Student: The target is a metal-sulfur cluster assembly factor from Gemmatimonadota: MPHASGGRDRWSEPLPERPDDGDAALRAALDEVLDPELPISVMELGLVYGVAFRDGTASVDLTFTATACPCMDFIKQDVRDRIAMEPWVNSVEINEVWDPPWTTARISEAGRGKLKALGVGA

The starting design is a 69-residue minibinder: SSLFRMYLYLYKTKGPERALDYVYQYFKKNGLTKEDAIAAFKEIARRLAKIDPEGARIVEEEVKEQEAQ

Predicted complex (target, then binder):
């Protein structure tokens, strides 16, 4: 084999290809976007009401808690930035949605576990 | 920085392989250089050494491997 030493060369690996299921790939990417204050994703907090990938455009329906209103622009920018990292995404649309209002019922089981581990709501 | 915060989050939730991949993909997507990514890893390792020495060693080994090439 011509490669005799060294480990995996991640830098030389190609960027990820466009997935068969763009919506699922967008949800996975959004699970890497954190709340500004908590190490919990916007997906786990139930802030993403919907995603759609079509014709190179990623569309994200995003909501906010009443206490998150001052951070809305930062969260929208973080969502936009993370989605734009995908090489197969050409543009990002962020749609603010407030109906139905967000409630704690939307927090995922994983998100609830992280909140409990942090002592939030104790 | 936001890169360190994301690295730590991915490392703790999805493991070191995904966290390393994230940094490389970030720099490649943004048209930056391998040397820039290695410099970022050195800073990540420096910050991790105070809070997670094992995590720091993993990053240091990645840097060592890349500089040996």
């Amino acid at each position: 084999m011509p490669h005799a030493s060294g480990g995996r060369d991640r830098w030389s690996e190609p960027l990820p290809e466009r997935p068969d299921d763009g919506d699922a790939a967008l949800r996975a990417a959004l699970d890497e976007v954190l709340d500004p204050e908590l190490p919990i994703s916007v997906m786990e907090l139930g802030l993403v009401y919907g995603v759609a990938f079509r014709d190179g455009t990623a569309s994200v329906d995003l909501t906010f808690t009443a206490t998150a209103c001052p951070c809305m622009d930062f969260i929208k920018q973080d969502v936009r930035d993370r989605i734009a990292m995908e090489p197969w995404v050409n543009s990002v649309e962020i749609n603010e949605v407030w109906d139905p209002p967000w409630t704690t019922a939307r927090i995922s089981e994983a998100g609830r576990g992280k909140l409990k581990a942090l002592g939030v709501g104790a | 920085s936001s890169l360190f915060r994301m690295y730590l989050y991915l490392y703790k939730t999805k493991g070191p392989e995904r966290a390393l991949d994230y940094v490389y993909q970030y720099f490649k997507k943004n048209g930056l250089t391998k040397e820039d990514a290695i410099a970022a890893f050195k800073e990540i390792a420096r910050r991790l050494a105070k809070i997670d020495p094992e995590g720091a060693r993993i990053v240091e080994e990645e840097v060592k491997e890349q500089e040996a090439q």

Where do they meet?

Tutor: Binder helix 1 lies against target Glu32 and Leu34. Helix 2 meets the target's Arg8 to Pro16 stretch, including Arg10 and Trp11, and also its Met85. Helices 3 and 4 add contacts along that stretch. All structures and binding changes here are computed predictions, not measurements.

Student: The first trial makes p.Met6Val and p.Phe27Met in the binder, whose old residues touch target Glu32 and Trp11, respectively. How is predicted binding affected?

Tutor: It isn't, really, so the start remains the running best. Met27 still touches target Trp11, while the binder shifts and its Val6 meets target Asp81. Gains and losses along helix 1 may cancel.

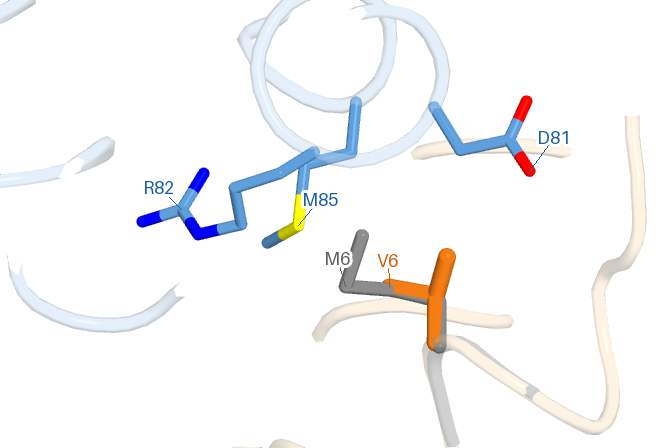
Mutation p.Met6Val near target Asp81, with the old binder overlaid on the new pose; old side chains are gray, new ones orange and target residues blue. Dashes in these pictures mark polar contacts in a single prediction; the text counts only contacts that most of the models share.

Student: Binder Lys28 hydrogen-bonds to the backbone of target Trp11 and Glu13, and rests against Trp11 and Leu15. Rate p.Lys28Tyr.

Tutor: Harmful, most likely. The binder has no reliable placement. A rigid ring probably cannot reproduce lysine's backbone bonds.

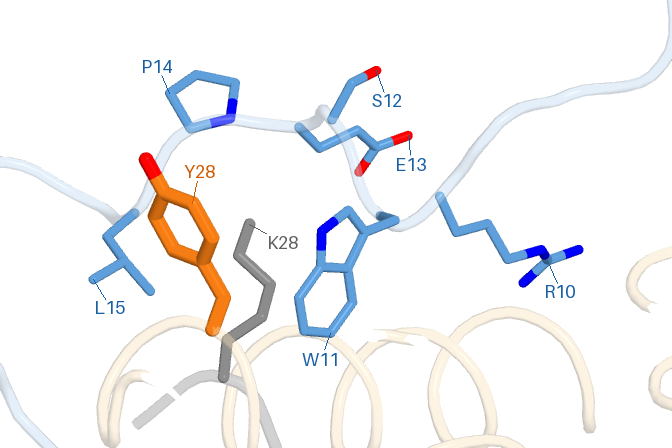
Mutation p.Lys28Tyr near target Trp11, Glu13 and Leu15.

Student: Binder Lys34, in helix 3, also touches target Trp11. Where does p.Lys28Val with p.Lys34Tyr stand against the running best?

Tutor: Behind it in predicted binding, with an uncertain pose. Valine's side chain cannot hydrogen-bond, but either mutation could be responsible.

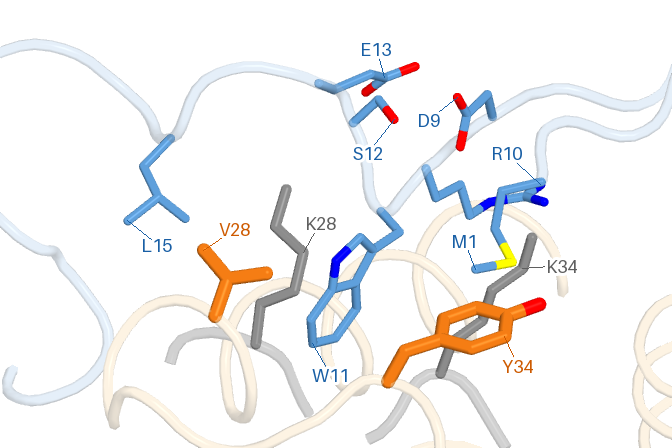
Mutations p.Lys28Val and p.Lys34Tyr around target Trp11.

Student: Binder Thr13 grazes target Lys114, and binder Gln25 lies against target Leu15 and Pro16. Classify p.Thr13Glu with p.Gln25Gly.

Tutor: Neutral for predicted affinity, so neither is kept. Glu13 finds no steady partner, and Gly25 only brushes target Leu15. Gains elsewhere, including a salt bridge from binder Arg5 to target Asp78, may compensate.

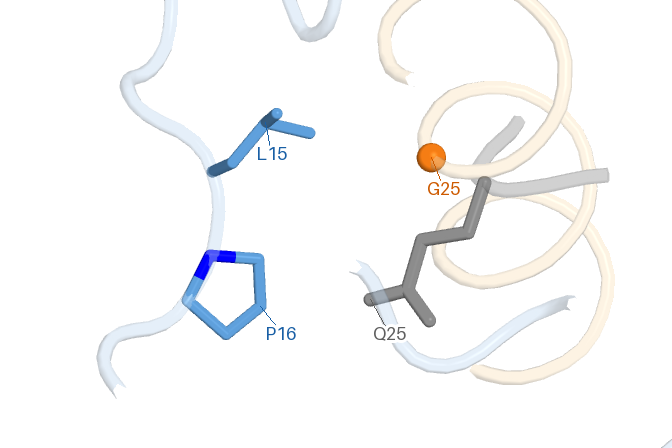
Mutation p.Gln25Gly near target Leu15 and Pro16.

Student: Binder Tyr24 sits against target Arg10 and Trp11. Does p.Tyr24Arg help, hurt or do neither?

Tutor: It is predicted to hurt, leaving no dependable pose. A positive charge beside target Arg10 may be a poor substitute for ring packing.

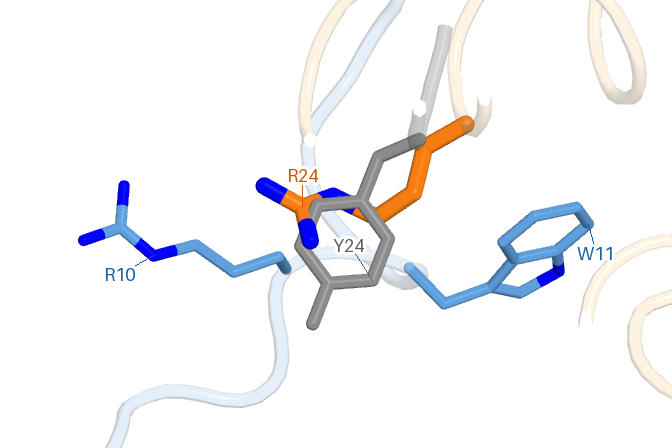
Mutation p.Tyr24Arg near target Arg10 and Trp11.

Student: Binder Glu17 forms salt bridges with target Arg8 and Arg10. How is binding affected by p.Glu17Tyr plus p.Lys28Tyr, replacing the backbone-bonding lysine?

Tutor: Negatively, in the prediction, and the placement is unclear. Since p.Lys28Tyr does that alone, the cost of removing the acid is unknown.

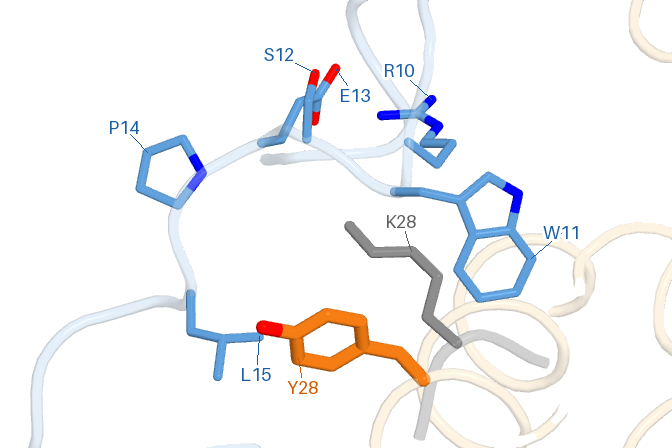
Mutation p.Lys28Tyr beside target Arg10 through Leu15.

Student: Rate p.Tyr24Arg with p.Lys28Val, both replacing neighbors of target Trp11.

Tutor: Harmful, most likely. No trustworthy pose emerges, plausibly because both the ring and the hydrogen-bonding amine are gone.

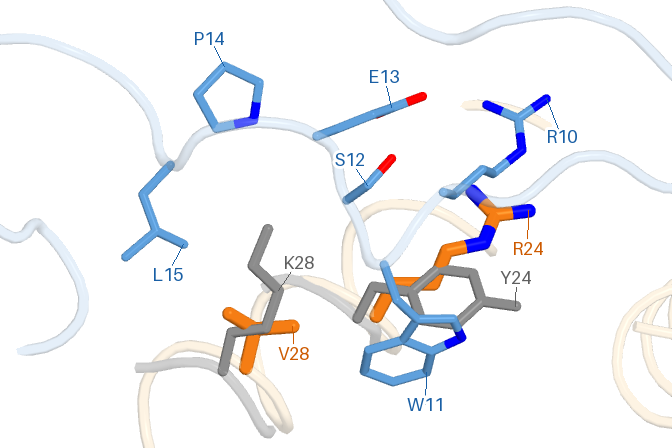
Mutations p.Tyr24Arg and p.Lys28Val near target Arg10, Trp11 and Glu13.

Student: Where does p.Tyr24Glu stand, putting an acid where the ring meets target Arg10 and Trp11?

Tutor: Behind the running best, by prediction, with the pose unresolved. Both charges fare poorly, suggesting that ring packing matters more here than charge pairing.

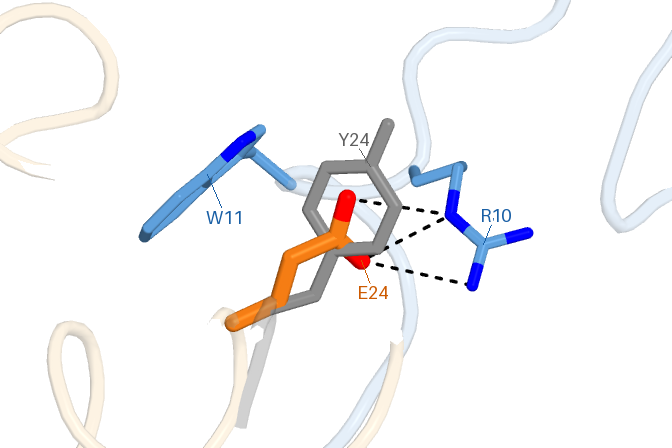
Mutation p.Tyr24Glu near target Arg10 and Trp11.

Student: Classify p.Lys28Gly with p.Lys34Met, replacing the lysines that touch target Trp11.

Tutor: Predicted to reduce affinity, with no convincing placement. Glycine removes the bonding side chain and may loosen helix 2, though its share of the loss isn't isolated.

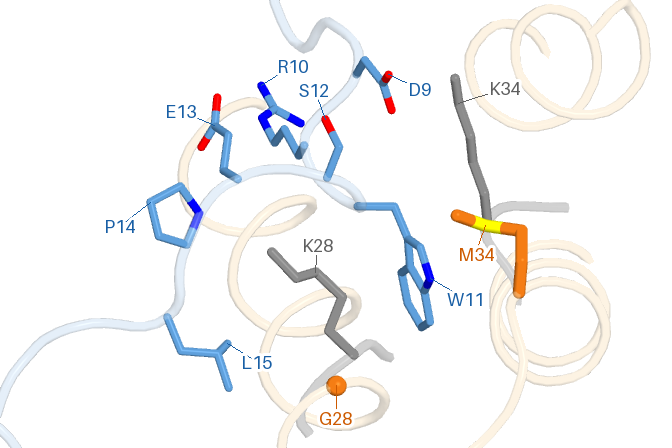
Mutations p.Lys28Gly and p.Lys34Met around target Trp11.

Student: Binder Leu10, in helix 1, contacts target Glu32. Rate p.Leu10Phe: helps, hurts or neutral?

Tutor: Neutral, as modelled. The ring touches target Glu32 and also Arg82, but hydrogen bonds to target Asp35 and Lys114 disappear, perhaps offsetting the gains.

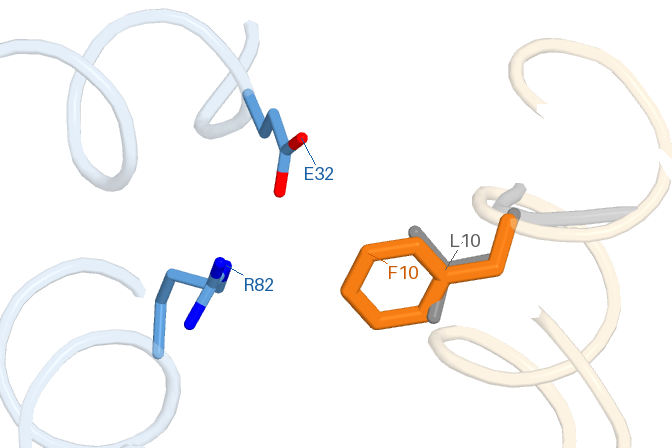
Mutation p.Leu10Phe near target Glu32 and Arg82, with the old binder overlaid on the new pose.

Student: How is predicted binding affected by p.Lys28Arg, where lysine holds the backbone of target Trp11 and Glu13?

Tutor: It isn't, really, and the start is still the running best. Arginine preserves those bonds and the packing against target Trp11 and Leu15. A long, positive hydrogen-bond donor seems to be what suits this position.

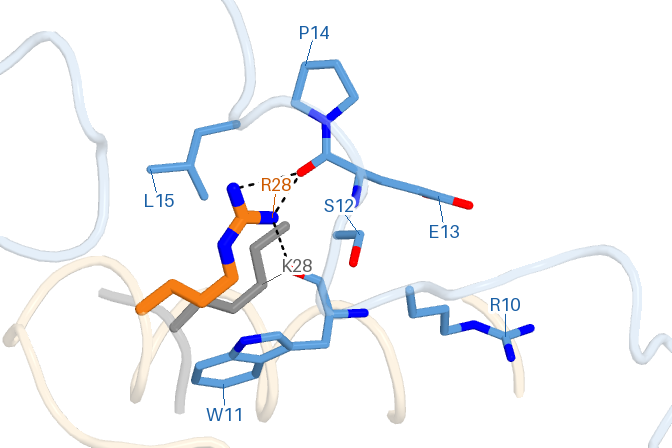
Mutation p.Lys28Arg near target Trp11, Glu13 and Leu15.

Student: Binder Gln66, in helix 4, hydrogen-bonds to the backbone of target Arg8. Rate p.Gln66Met.

Tutor: Beneficial, most likely, and it becomes the running best. Met66 has no steady target contact, so its own interactions don't explain the gain. The effect may be indirect: binder Lys28 adds a bond to the backbone of target Arg10, and binder Gln69 reaches target Asp9.

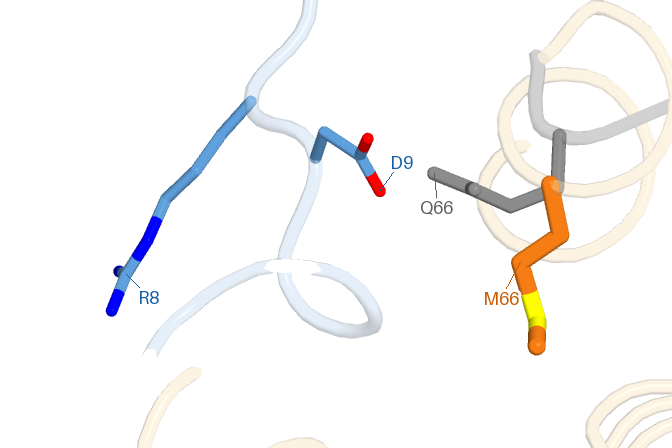
Mutation p.Gln66Met near target Arg8 and Asp9.

Student: In that design, binder Glu17 pairs with target Arg10. Where does p.Glu17Asp stand?

Tutor: Level with the running best in predicted binding, so Glu17 stays. The shorter acid retains the salt bridge, suggesting some tolerance for length.

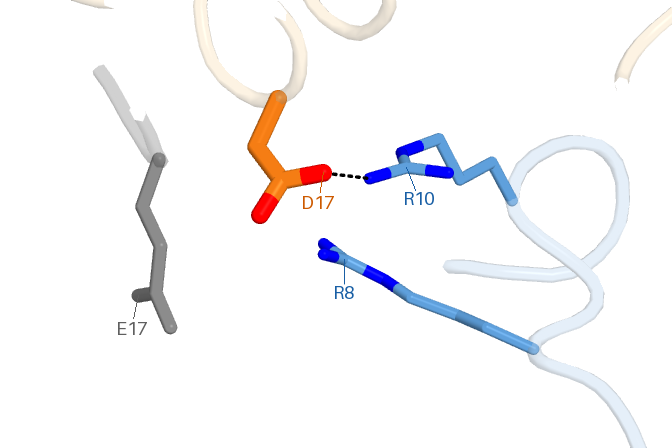
Mutation p.Glu17Asp near target Arg8 and Arg10.

Student: Binder Lys29, in helix 2, bonds to the backbone of target Ala84 and Glu86 and touches Met85, Glu86 and Pro87. Classify p.Lys29Ser.

Tutor: Predicted to enhance affinity greatly, and it is carried forward. Ser29 keeps only the contact with target Met85, while binder Gln25 gains packing and a hydrogen bond to that methionine's backbone. Binder Met6 also reaches target Leu34. The smaller side chain may let the binder settle more snugly.

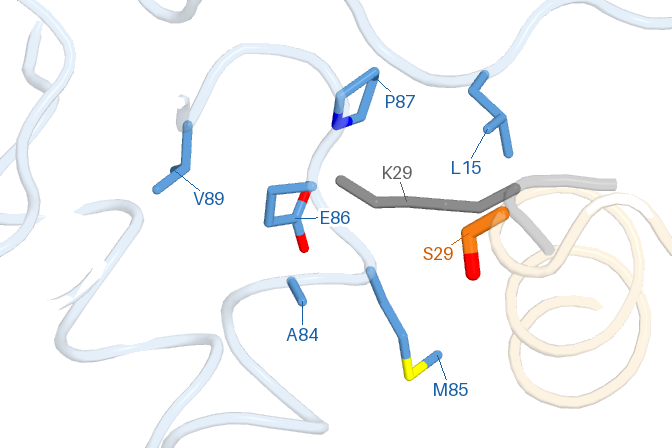
Mutation p.Lys29Ser near target Ala84, Met85 and Glu86.

Student: Binder Tyr24 lies against target Arg10 and Trp11, and binder Thr33, in a loop, skims that tryptophan. Does p.Tyr24His with p.Thr33Val help, hurt or do neither?

Tutor: The pair is predicted to help, and both join the running best. His24 preserves the packing, consistent with a flat ring suiting this spot, and Val33 remains peripheral. Binder Ser1, Leu20 and Asp21 gain contacts with target Asp78, Arg10 and Arg8, respectively. Neither mutation can be credited alone.

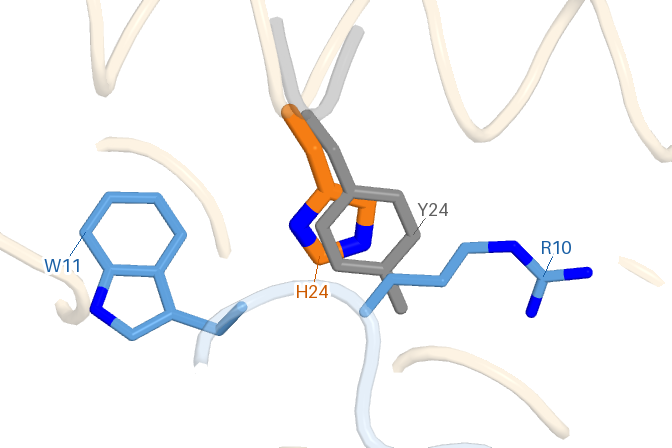
Mutation p.Tyr24His near target Arg10 and Trp11.

Student: Binder Gln25 now touches target Leu15, Pro16 and Met85, hydrogen-bonding to Glu86 and the Met85 backbone. How is binding affected by p.Gln25Arg?

Tutor: Negatively, by prediction. Arginine forms a salt bridge with target Glu86, but loses Met85 and approaches the target's positive Arg82. Binder Lys14 and Asp21 also lose their salt bridges. These costs probably outweigh the new pairing.

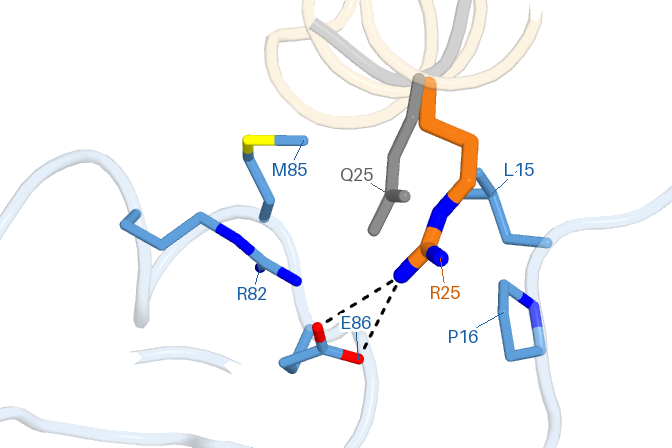
Mutation p.Gln25Arg near target Arg82, Met85 and Glu86.

Student: Binder Tyr22, in helix 2, rests on target Met85. Rate p.Tyr22Phe.

Tutor: Very harmful, most likely. The ring still meets target Met85, but binder Arg5 loses its hold on target Leu34, Asp35 and Leu38. The hydroxyl appears to matter, though the local contacts don't show why.

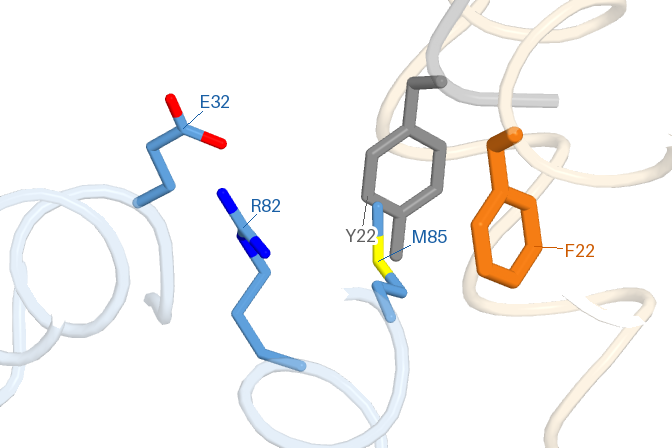
Mutation p.Tyr22Phe near target Glu32, Arg82 and Met85.

Student: Which design is best overall?

Tutor: The one carrying p.Tyr24His, p.Lys29Ser, p.Thr33Val and p.Gln66Met, which has a confidently modelled interface and is predicted to bind far better than the start: SSLFRMYLYLYKTKGPERALDYVHQYFKSNGLVKEDAIAAFKEIARRLAKIDPEGARIVEEEVKEMEAQ

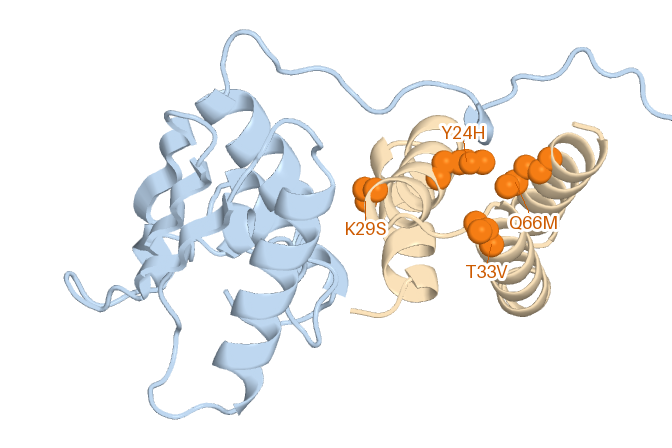
The whole complex, with the target pale blue, the binder pale orange and the side chains that differ from the start as orange spheres.

Student: What does this target want from a binder?

Tutor: The predictions favor an interface carried by binder helix 2. Around target Arg10 and Trp11, that means a flat ring at binder position 24 and a long, positive donor at 28, with acids at 17 and 21 facing target Arg8 and Arg10. Beside target Met85, they favor tyrosine at 22 and a small serine at 29. In helix 1, binder Arg5 and Tyr9 hold the target's Leu34 loop, and binder Lys14 pairs with target Glu32. Methionine at binder position 66 seems to help indirectly.

The changes to avoid in the binder, on these predictions, are arginine or glutamate at 24, arginine at 25, removing the hydroxyl at 22, and giving up lysine or arginine at 28.